# A nanobody against a Digenea Memo-like protein

The starting design is a 122-residue nanobody that lies across a largely helical face of a Memo-like protein from Digenea.

Target: MFLTRNPFTIVPLVVGTLTPEIEAAYGEILAPYLADPETVFVISSDFCHWGRRFRFQYYDQADGEIWQSIEKLDLQGMNAIGSLDPEEFTAYLRKYGNTICGRRGISVLLNAIQKMNRDRSKSGHELRFLKYAQSSQCRSLDDSSVSYAAASLVTRH

Starting nanobody: QVQLQESGGGLVQAGGSLRLSCAVSGSNLTRILVGWYRQAPGKQREFVASILRGGSTDYRDSVKGRFTISRDNAKNTVYLQMNSLKPEDTAVYYCNAILEYEDEPGVLFLYWGQGTQVTVSS

Structure prediction before any mutation:
């Protein structure tokens, strides 16, 4: 944890199994906090779980090595999340089937942002990915890895 | 200061072509991914195409074979060549990018352009 000169409070949220309808409802609950410029959201998730043991071995050989194919898949996911549109993230998941364990929590956040955008004429938020990494660089079908990412969402003025 | 500037939009007849450009300004950065989204009136924003640093591309199925994303690294510009345009392609087209700064390795920043209007008349 990086310490600052100003005090802050941390509210940890762990998101369980949800339906898209419940995700939208929780989005309405979170919207007031997203509107607060003194509140920052930090979101983390494992991304691609790749390997025989995860029963997911997507590989587009045009991308080069396996780890480069995994990076492309994950970057496309980050890009879809960065659209701040929950339907684009859902479409990405449907198309690619990426094994993102935090997808429910991400969907809750995106639905909350969409709710705020309906009430306003322009977006007031900026997303940054603070970290992306793979646990190892897969190079053969016998390898495995887990990707992970963390992001912050801040209010723009 | 990073800026994404789209250009090349306009009005074109169905069957025609347009070339969109996205210039990414800024120093000491790497363009990890540059992409295009579009939003038609009354519809949600949708993915169109993307290109990674290594040259790998991806396309929305409905534009595959008609649109080509490419880049010119010397000009720090990404292009979307749009051929065989249809009225359904009418939208505001947004460039976006995932960037990494040399002094902050592993930290990825997302930026969006202001959008350029593409109108395809029947």
């Amino acid at each position: 944890m990086f310490l600052t000169r100003n005090p802050f409070t941390i509210v940890p949220l762990v998101v369980g199994t949800l339906t898209p309808e419940i995700e939208a409802a929780y989005g309405e609950i979170l919207a007031p906090y997203l509107a607060d410029p003194e509140t920052v959201f930090v979101i983390s998730s494992d991304f691609c779980h790749w390997g025989r043991r995860f029963r997911f071995q997507y590989y587009d050989q045009a991308d080069g090595e396996i780890w480069q194919s995994i990076e492309k898949l994950d970057l496309q996911g980050m890009n879809a999340i960065g659209s701040l549109d929950p339907e684009e993230f859902t479409a990405y998941l449907r198309k690619y089937g990426n094994t993102i364990c935090g997808r429910r929590g991400i969907s809750v956040l995106l639905n909350a942002i969409q709710k705020m955008n309906r009430d306003r004429s322009k977006s007031g938020h900026e997303l940054r990915f603070l970290k992306y990494a793979q646990s190892s660089q897969c190079r053969s079908l016998d390898d495995s890895s887990v990707s992970y990412a963390a992001a912050s969402l801040v209010t723009r003025h | 200061q990073v800026q994404l500037q789209e250009s090349g939009g306009g009005l074109v007849q169905a069957g025609g072509s347009l070339r969109l450009s996205c210039a990414v300004s800024g120093s000491n950065l790497t363009r990890i991914l540059v992409g295009w989204y579009r939003q038609a009136p009354g519809k949600q924003r949708e993915f169109v195409a993307s290109i990674l640093r290594g040259g790998s591309t991806d396309y929305r199925d409905s534009v595959k074979g008609r649109f080509t994303i490419s880049r010119d690294n010397a000009k720090n510009t990404v292009y979307l060549q749009m051929n065989s345009l249809k009225p359904e392609d009418t939208a505001v087209y947004y460039c976006n990018a995932i960037l990494e700064y040399e002094d902050e390795p592993g930290v990825l920043f997302l930026y969006w352009g202001q959008g350029t209007q593409v109108t395809v008349s029947s």

Numbering runs sequentially along each chain, with no antibody scheme applied. Binder Ile32 and Leu33 in CDR1, Leu52 in CDR2 and Ile98 in CDR3 gather around target Leu75, while binder Asn96 hydrogen-bonds to target Asn79. CDR2 also makes polar contacts with target Asp63, Lys72 and Lys95. CDR3 runs beside the target strand carrying Phe129, and the framework rests on target Ser83 and Glu88.

All structures and binding outcomes here are computed, and none is measured.

## CDR3 and the edge of CDR2

The first candidate is Asn96Arg + Leu110Tyr. With these CDR3 edits applied, predicted binding is greatly reduced, and no reliable pose emerges. Binder Asn96 had hydrogen-bonded to target Asn79, and Leu110 had rested on target Gly82 and Phe129. Glycine lets a partner approach closely, so larger side chains may not fit here, though either edit could be responsible.

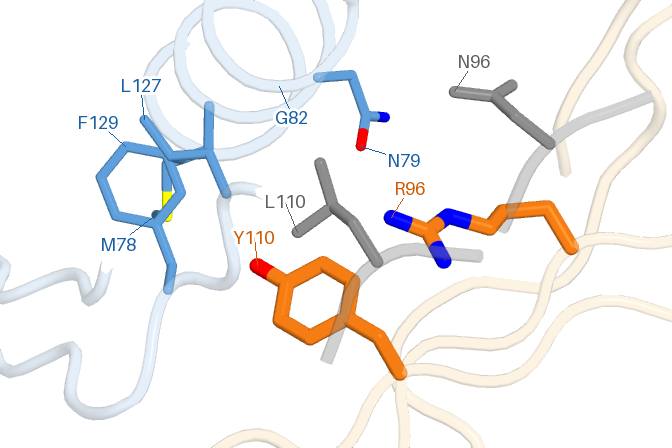
Asn96Arg + Leu110Tyr near target Asn79, Gly82 and Phe129, with old side chains gray, new ones orange and target residues blue. Only one of the repeated predictions is pictured each time, with dashes for its possible hydrogen bonds; the description keeps to bonds found in a majority of the models.

If I had to sum up the prediction for Leu52Val + Leu99Ile in a word, it would be better. In CDR2, Leu52 lay against target Lys72 and Leu75, whereas the shorter valine only grazes Lys72. CDR3 position 99 makes no lasting contact with either side chain. The contacts do not explain the gain, but the pair becomes the running best.

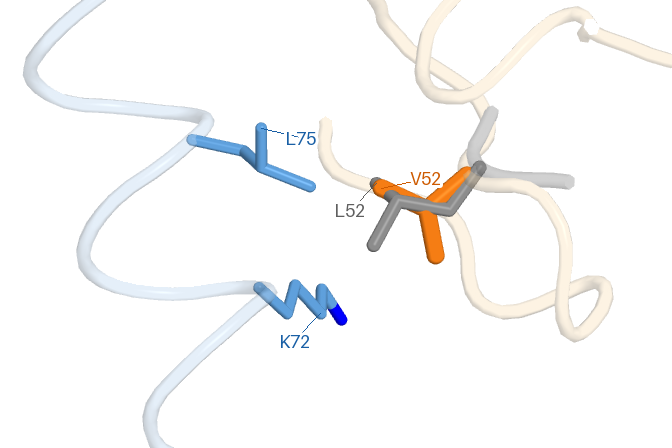
Leu52Val beside target Lys72 and Leu75.

The modelled interaction between the target and the Ile98Pro + Leu110Asp variant suffers badly, leaving no dependable pose. In CDR3, Ile98 had covered target Leu75 and Asn79, and Leu110 had covered target Gly82. Proline constrains the backbone and aspartate is costly to bury, so either could disrupt this patch.

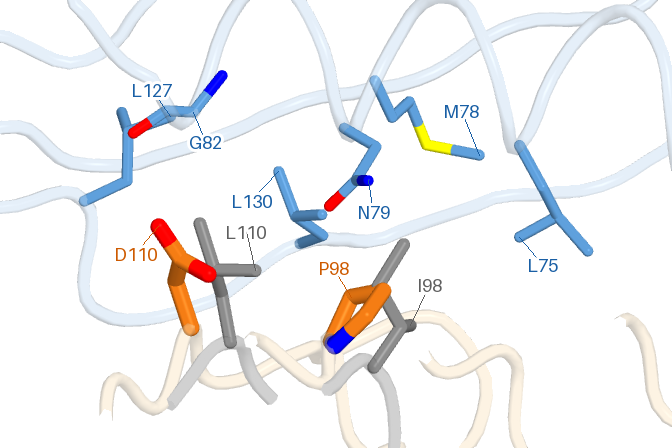
Ile98Pro + Leu110Asp laid onto the earlier design's pose, near target Leu75, Asn79 and Gly82.

With Thr57Val + Val107Pro applied, binding is expected to fall sharply. CDR2 position 57 keeps its backbone hydrogen bond to target Lys72. In CDR3, Val107 brushed target Leu130, and proline brushes both Leu130 and Phe129. Such small changes leave the drop unexplained, although proline might distort the loop beside the target strand.

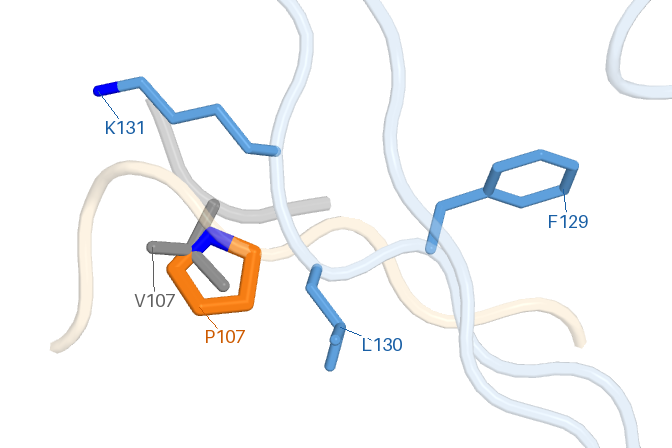
Val107Pro beside target Phe129, Leu130 and Lys131.

For Arg53Tyr + Phe109Tyr, the prediction in a word is neutral. CDR2 position 53 gives up its salt bridge to target Glu71, and CDR3 position 109 its faint contact with target Arg128 and Phe129. Neither tyrosine finds a steady partner. Elsewhere, binder Leu33 and Tyr37 gain contacts while binder Asp58 and Asp61 lose some, perhaps balancing out. The running best is unchanged.

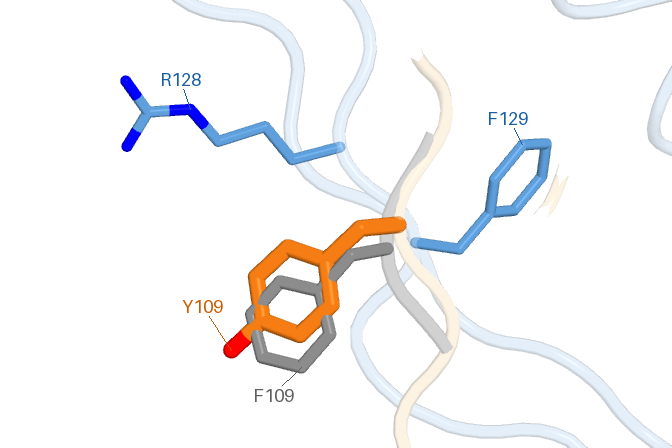
Phe109Tyr near target Arg128 and Phe129.

## Around target Leu75 and Asn79

The computed interaction with the Val52Asp + Asn96Val + Val107Glu variant suffers severely, with no trustworthy pose. Valine at binder position 96 cannot reproduce the side-chain hydrogen bond to target Asn79. The other edits put negative charges where valines lightly touched target Lys72 and Leu130. Nearby lysines are evidently not enough to rescue this combination.

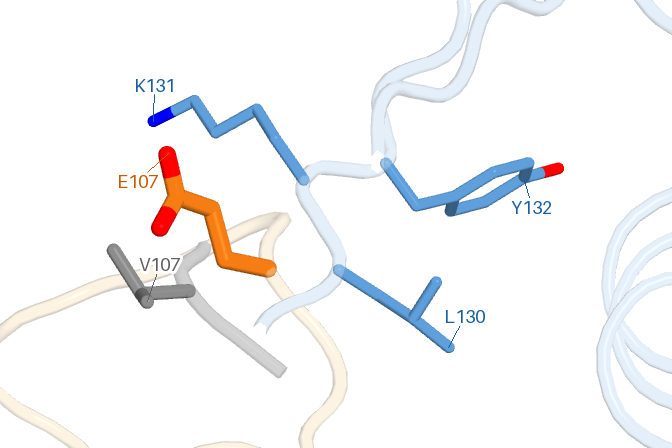
Val107Glu laid onto the earlier design's pose, near target Leu130, Lys131 and Tyr132.

With Leu33Met + Asn96Phe applied, predicted binding is much reduced, and the complex has no well-defined arrangement. CDR1 Leu33 had sat against target Leu75 and Asn79. Methionine is a more flexible replacement, while phenylalanine at 96 puts a bulky ring in place of the amide that paired with target Asn79.

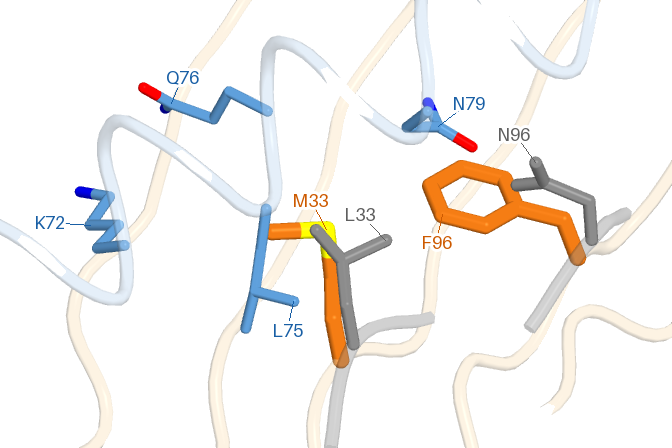
Leu33Met + Asn96Phe near target Leu75, Gln76 and Asn79.

I would sum up Leu33Ile + Val52Met + Asn96Phe as far worse in the prediction. Again there is no reliable pose. The edits reshape the contact with target Leu75, lengthen the side chain by target Lys72 and remove the hydrogen bond to target Asn79. Every candidate replacing binder Asn96 so far has lost its pose, which suggests that the small amide matters, though it is never changed alone.

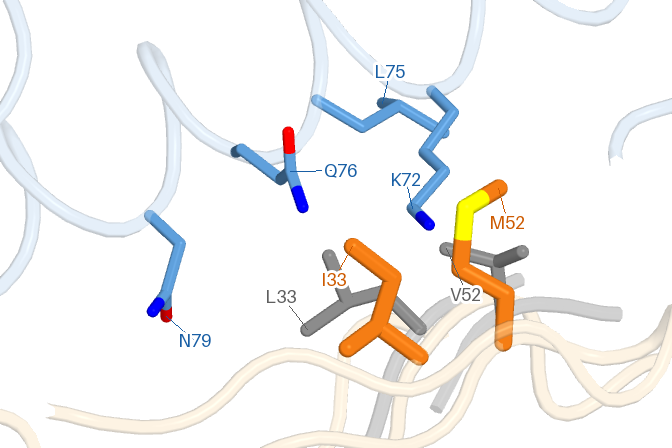
Leu33Ile + Val52Met near target Lys72, Leu75 and Asn79.

The predicted interaction with the Tyr59Ser + Leu108Tyr variant suffers. Binder position 59 keeps its backbone hydrogen bond to target Lys95. In CDR3, Leu108 touched its surroundings only lightly, while tyrosine presses on target Leu75 and Met78 and makes a backbone hydrogen bond with target Phe129. However, binder Lys64 now lies near target Lys95, and repulsion between them may outweigh the added packing.

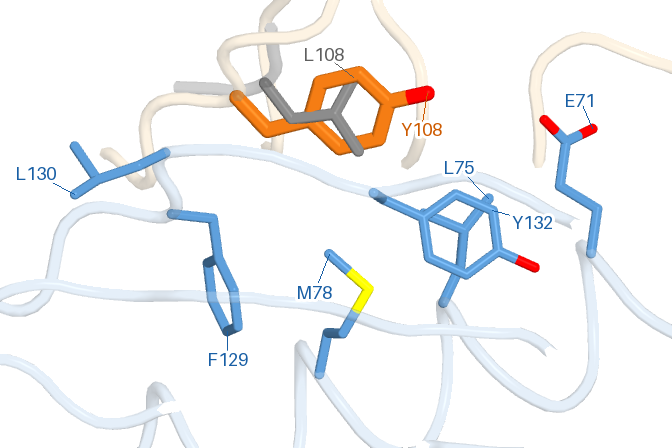
Leu108Tyr among target Leu75, Met78, Phe129 and Tyr132.

## CDR1, CDR2 and the target's charged rim

With Arg53Tyr + Gly54Thr + Phe109Tyr applied, predicted binding is enhanced. In CDR2, Gly54 had no steady contact, but threonine sits against target Asp63 and hydrogen-bonds to it. Tyr53 replaces the salt bridge to target Glu71 with a hydrogen bond and ring packing, while Tyr109 stays free. Binder Arg31 picks up a salt bridge to Glu71, and binder Ile32 leaves target Leu75.

The two tyrosines alone were neutral, so Gly54Thr makes the difference in this setting, plausibly because its hydroxyl anchors the loop on the target's carboxylate. All three edits enter the running best.

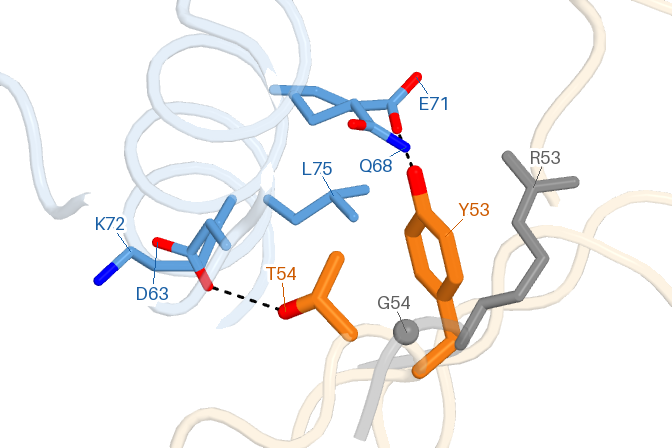
Arg53Tyr + Gly54Thr beside target Asp63, Glu71 and Lys72.

In a word, the prediction for Leu33Met + Val52Ile is worse. Met33 keeps contact with target Leu75 and Gln76 but loses Asn79. Ile52 reaches beyond target Lys72 to Leu75. Binder Thr57 and Asp58 regain hydrogen bonds, but binder Thr54 leaves target Asp63 and binder Tyr37 loses its bond to target Asn79. The extra bulk at 52 may displace CDR2, though the two edits cannot be separated.

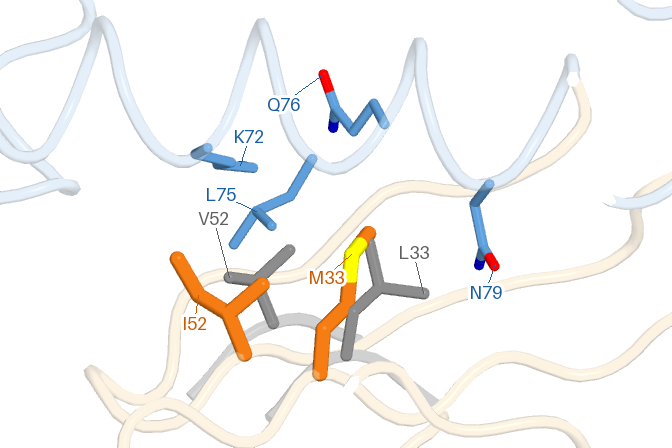
Leu33Met + Val52Ile beside target Lys72, Leu75, Gln76 and Asn79.

The modelled interaction with the Val52Ser + Pro105Glu variant suffers heavily. Serine still meets target Lys72, and glutamate in CDR3, like proline, only skims target Lys131, forming no salt bridge. Binder Ser56 gains a hydrogen bond, but binder Tyr37 loses its bond to target Asn79 and binder Asp58 its packing on target Tyr96. These shifts hardly account for so large a drop; lost hydrophobic surface or a looser CDR3 may contribute.

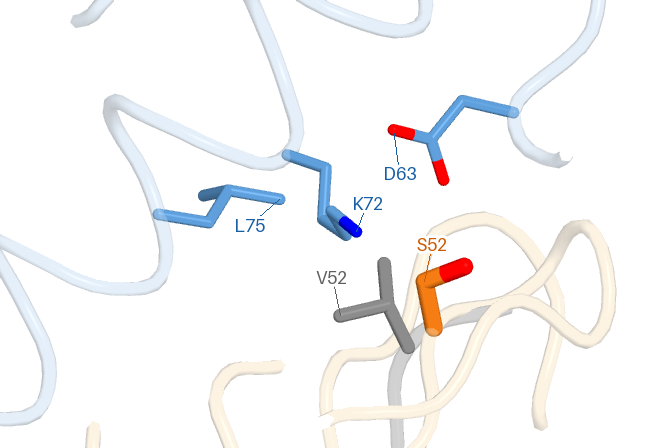
Val52Ser near target Asp63, Lys72 and Leu75.

With Leu29Phe + Ile32Lys applied in CDR1, binding is expected to be enhanced. Position 29 has no steady contact before or after. Ile32 had also been disengaged, but lysine lays its hydrocarbon stem on target Leu75 and forms a salt bridge with target Glu71, taking over from binder Arg31. Binder Tyr53 now reaches Leu75 too. Lysine suits this boundary between greasy and acidic surface and is the likelier cause, though it is not tested alone. Both edits are carried forward.

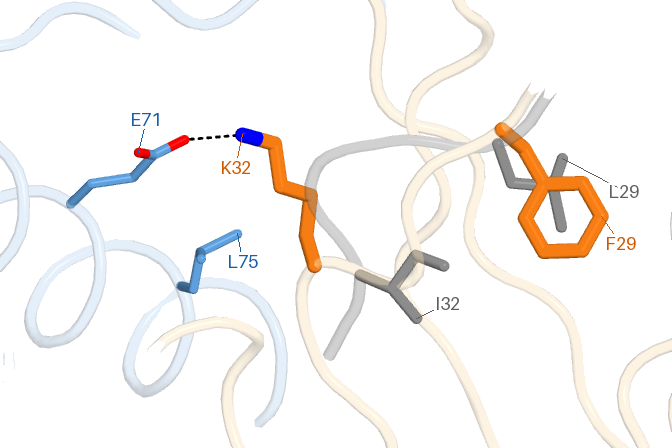
Leu29Phe + Ile32Lys, shown with target Glu71 and Leu75.

## CDR3 between helix and strand

My summary of the prediction for Leu33Ile + Gly106Ser + Leu110Ser is much worse. Ile33 retains leucine's contacts with target Leu75, Gln76 and Asn79. Ser106 keeps the backbone hydrogen bond to target Tyr132 and adds contact with target Lys131. Ser110, however, leaves target Gly82 and only brushes target Glu126 and Leu127. Binder Asn96 loses its bond to Asn79, and binder Ile98 comes off Leu75. This suggests that Leu110 helps seat CDR3, since larger, charged and smaller replacements all appear in poorly scoring candidates.

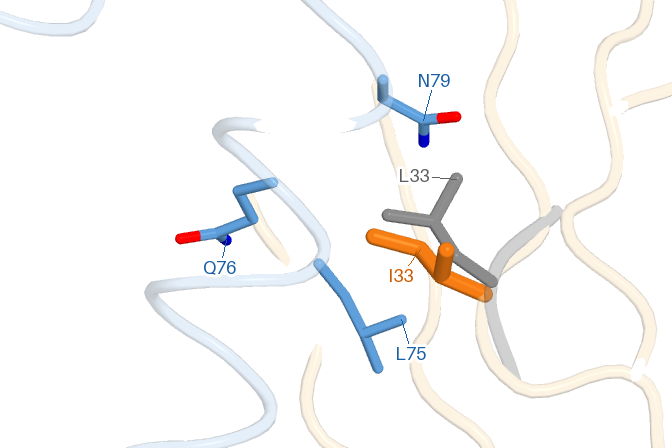
Leu33Ile beside target Leu75, Gln76 and Asn79.

The predicted interaction with the Ile98Thr + Leu108Ile variant suffers. Ile98 covered target Leu75, Met78 and Asn79, whereas the smaller, more polar threonine makes only glancing contact with Leu75 and Asn79. Ile108 trades leucine's packing on target Met78 and Tyr132 for packing and a backbone hydrogen bond at target Phe129. Both edits uncover Met78, a plausible reason for the loss.

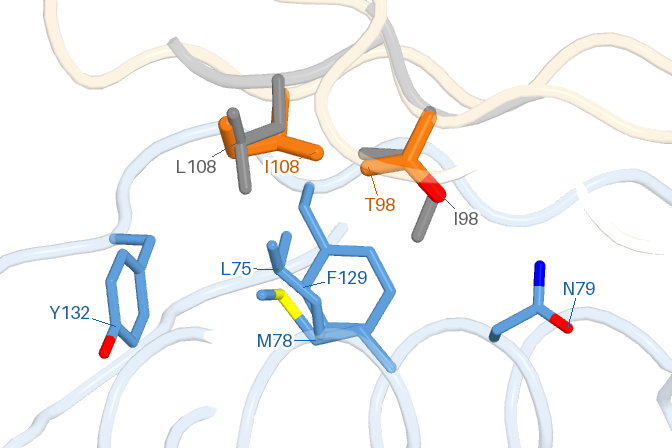
Ile98Thr + Leu108Ile among target Leu75, Met78, Asn79, Phe129 and Tyr132.

## What the target wants

The overall best design carries Leu29Phe + Ile32Lys + Leu52Val + Arg53Tyr + Gly54Thr + Leu99Ile + Phe109Tyr. Its modelled interface is confident, and its predicted binding is far better than that of the start.

Final nanobody: QVQLQESGGGLVQAGGSLRLSCAVSGSNFTRKLVGWYRQAPGKQREFVASIVYTGSTDYRDSVKGRFTISRDNAKNTVYLQMNSLKPEDTAVYYCNAIIEYEDEPGVLYLYWGQGTQVTVSS

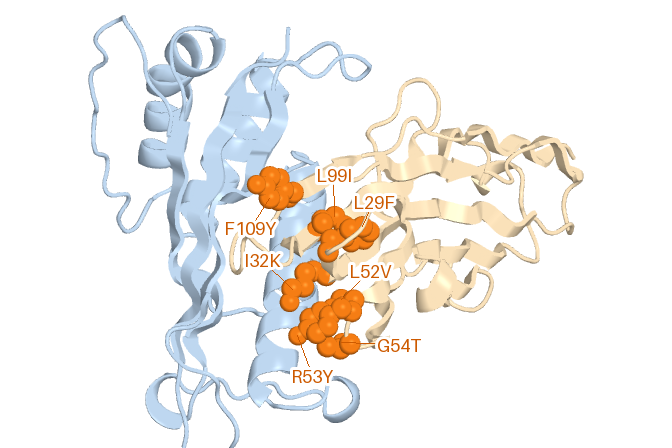
The whole final complex, with the target pale blue, the binder pale orange and side chains that differ from the start as orange spheres.

The predictions favor aliphatic cover over target Leu75, Met78 and Gly82, supplied by binder Leu33, Ile98, Leu108 and Leu110. Within that patch, they favor the small amide of binder Asn96 facing target Asn79, supported by framework Tyr37. Binder Gly106 ties CDR3 to the target strand through its backbone, and binder Asp58 pairs with target Lys95 and Tyr96.

At the rim, they favor side chains that both pack and make polar bonds: binder Lys32 and Tyr53 at target Glu71, and binder Thr54 at target Asp63. A compact valine suits binder position 52. Binder positions 29, 99 and 109 make no steady contact in the final design, so their contribution is uncertain.

Most of the evidence comes from combined edits, but the predictions argue against replacing binder Asn96 or Leu110, putting proline at 98 or 107, and making the hydrophobic contacts polar. They also discourage adding bulk at the cost of existing hydrogen bonds or bringing like charges together.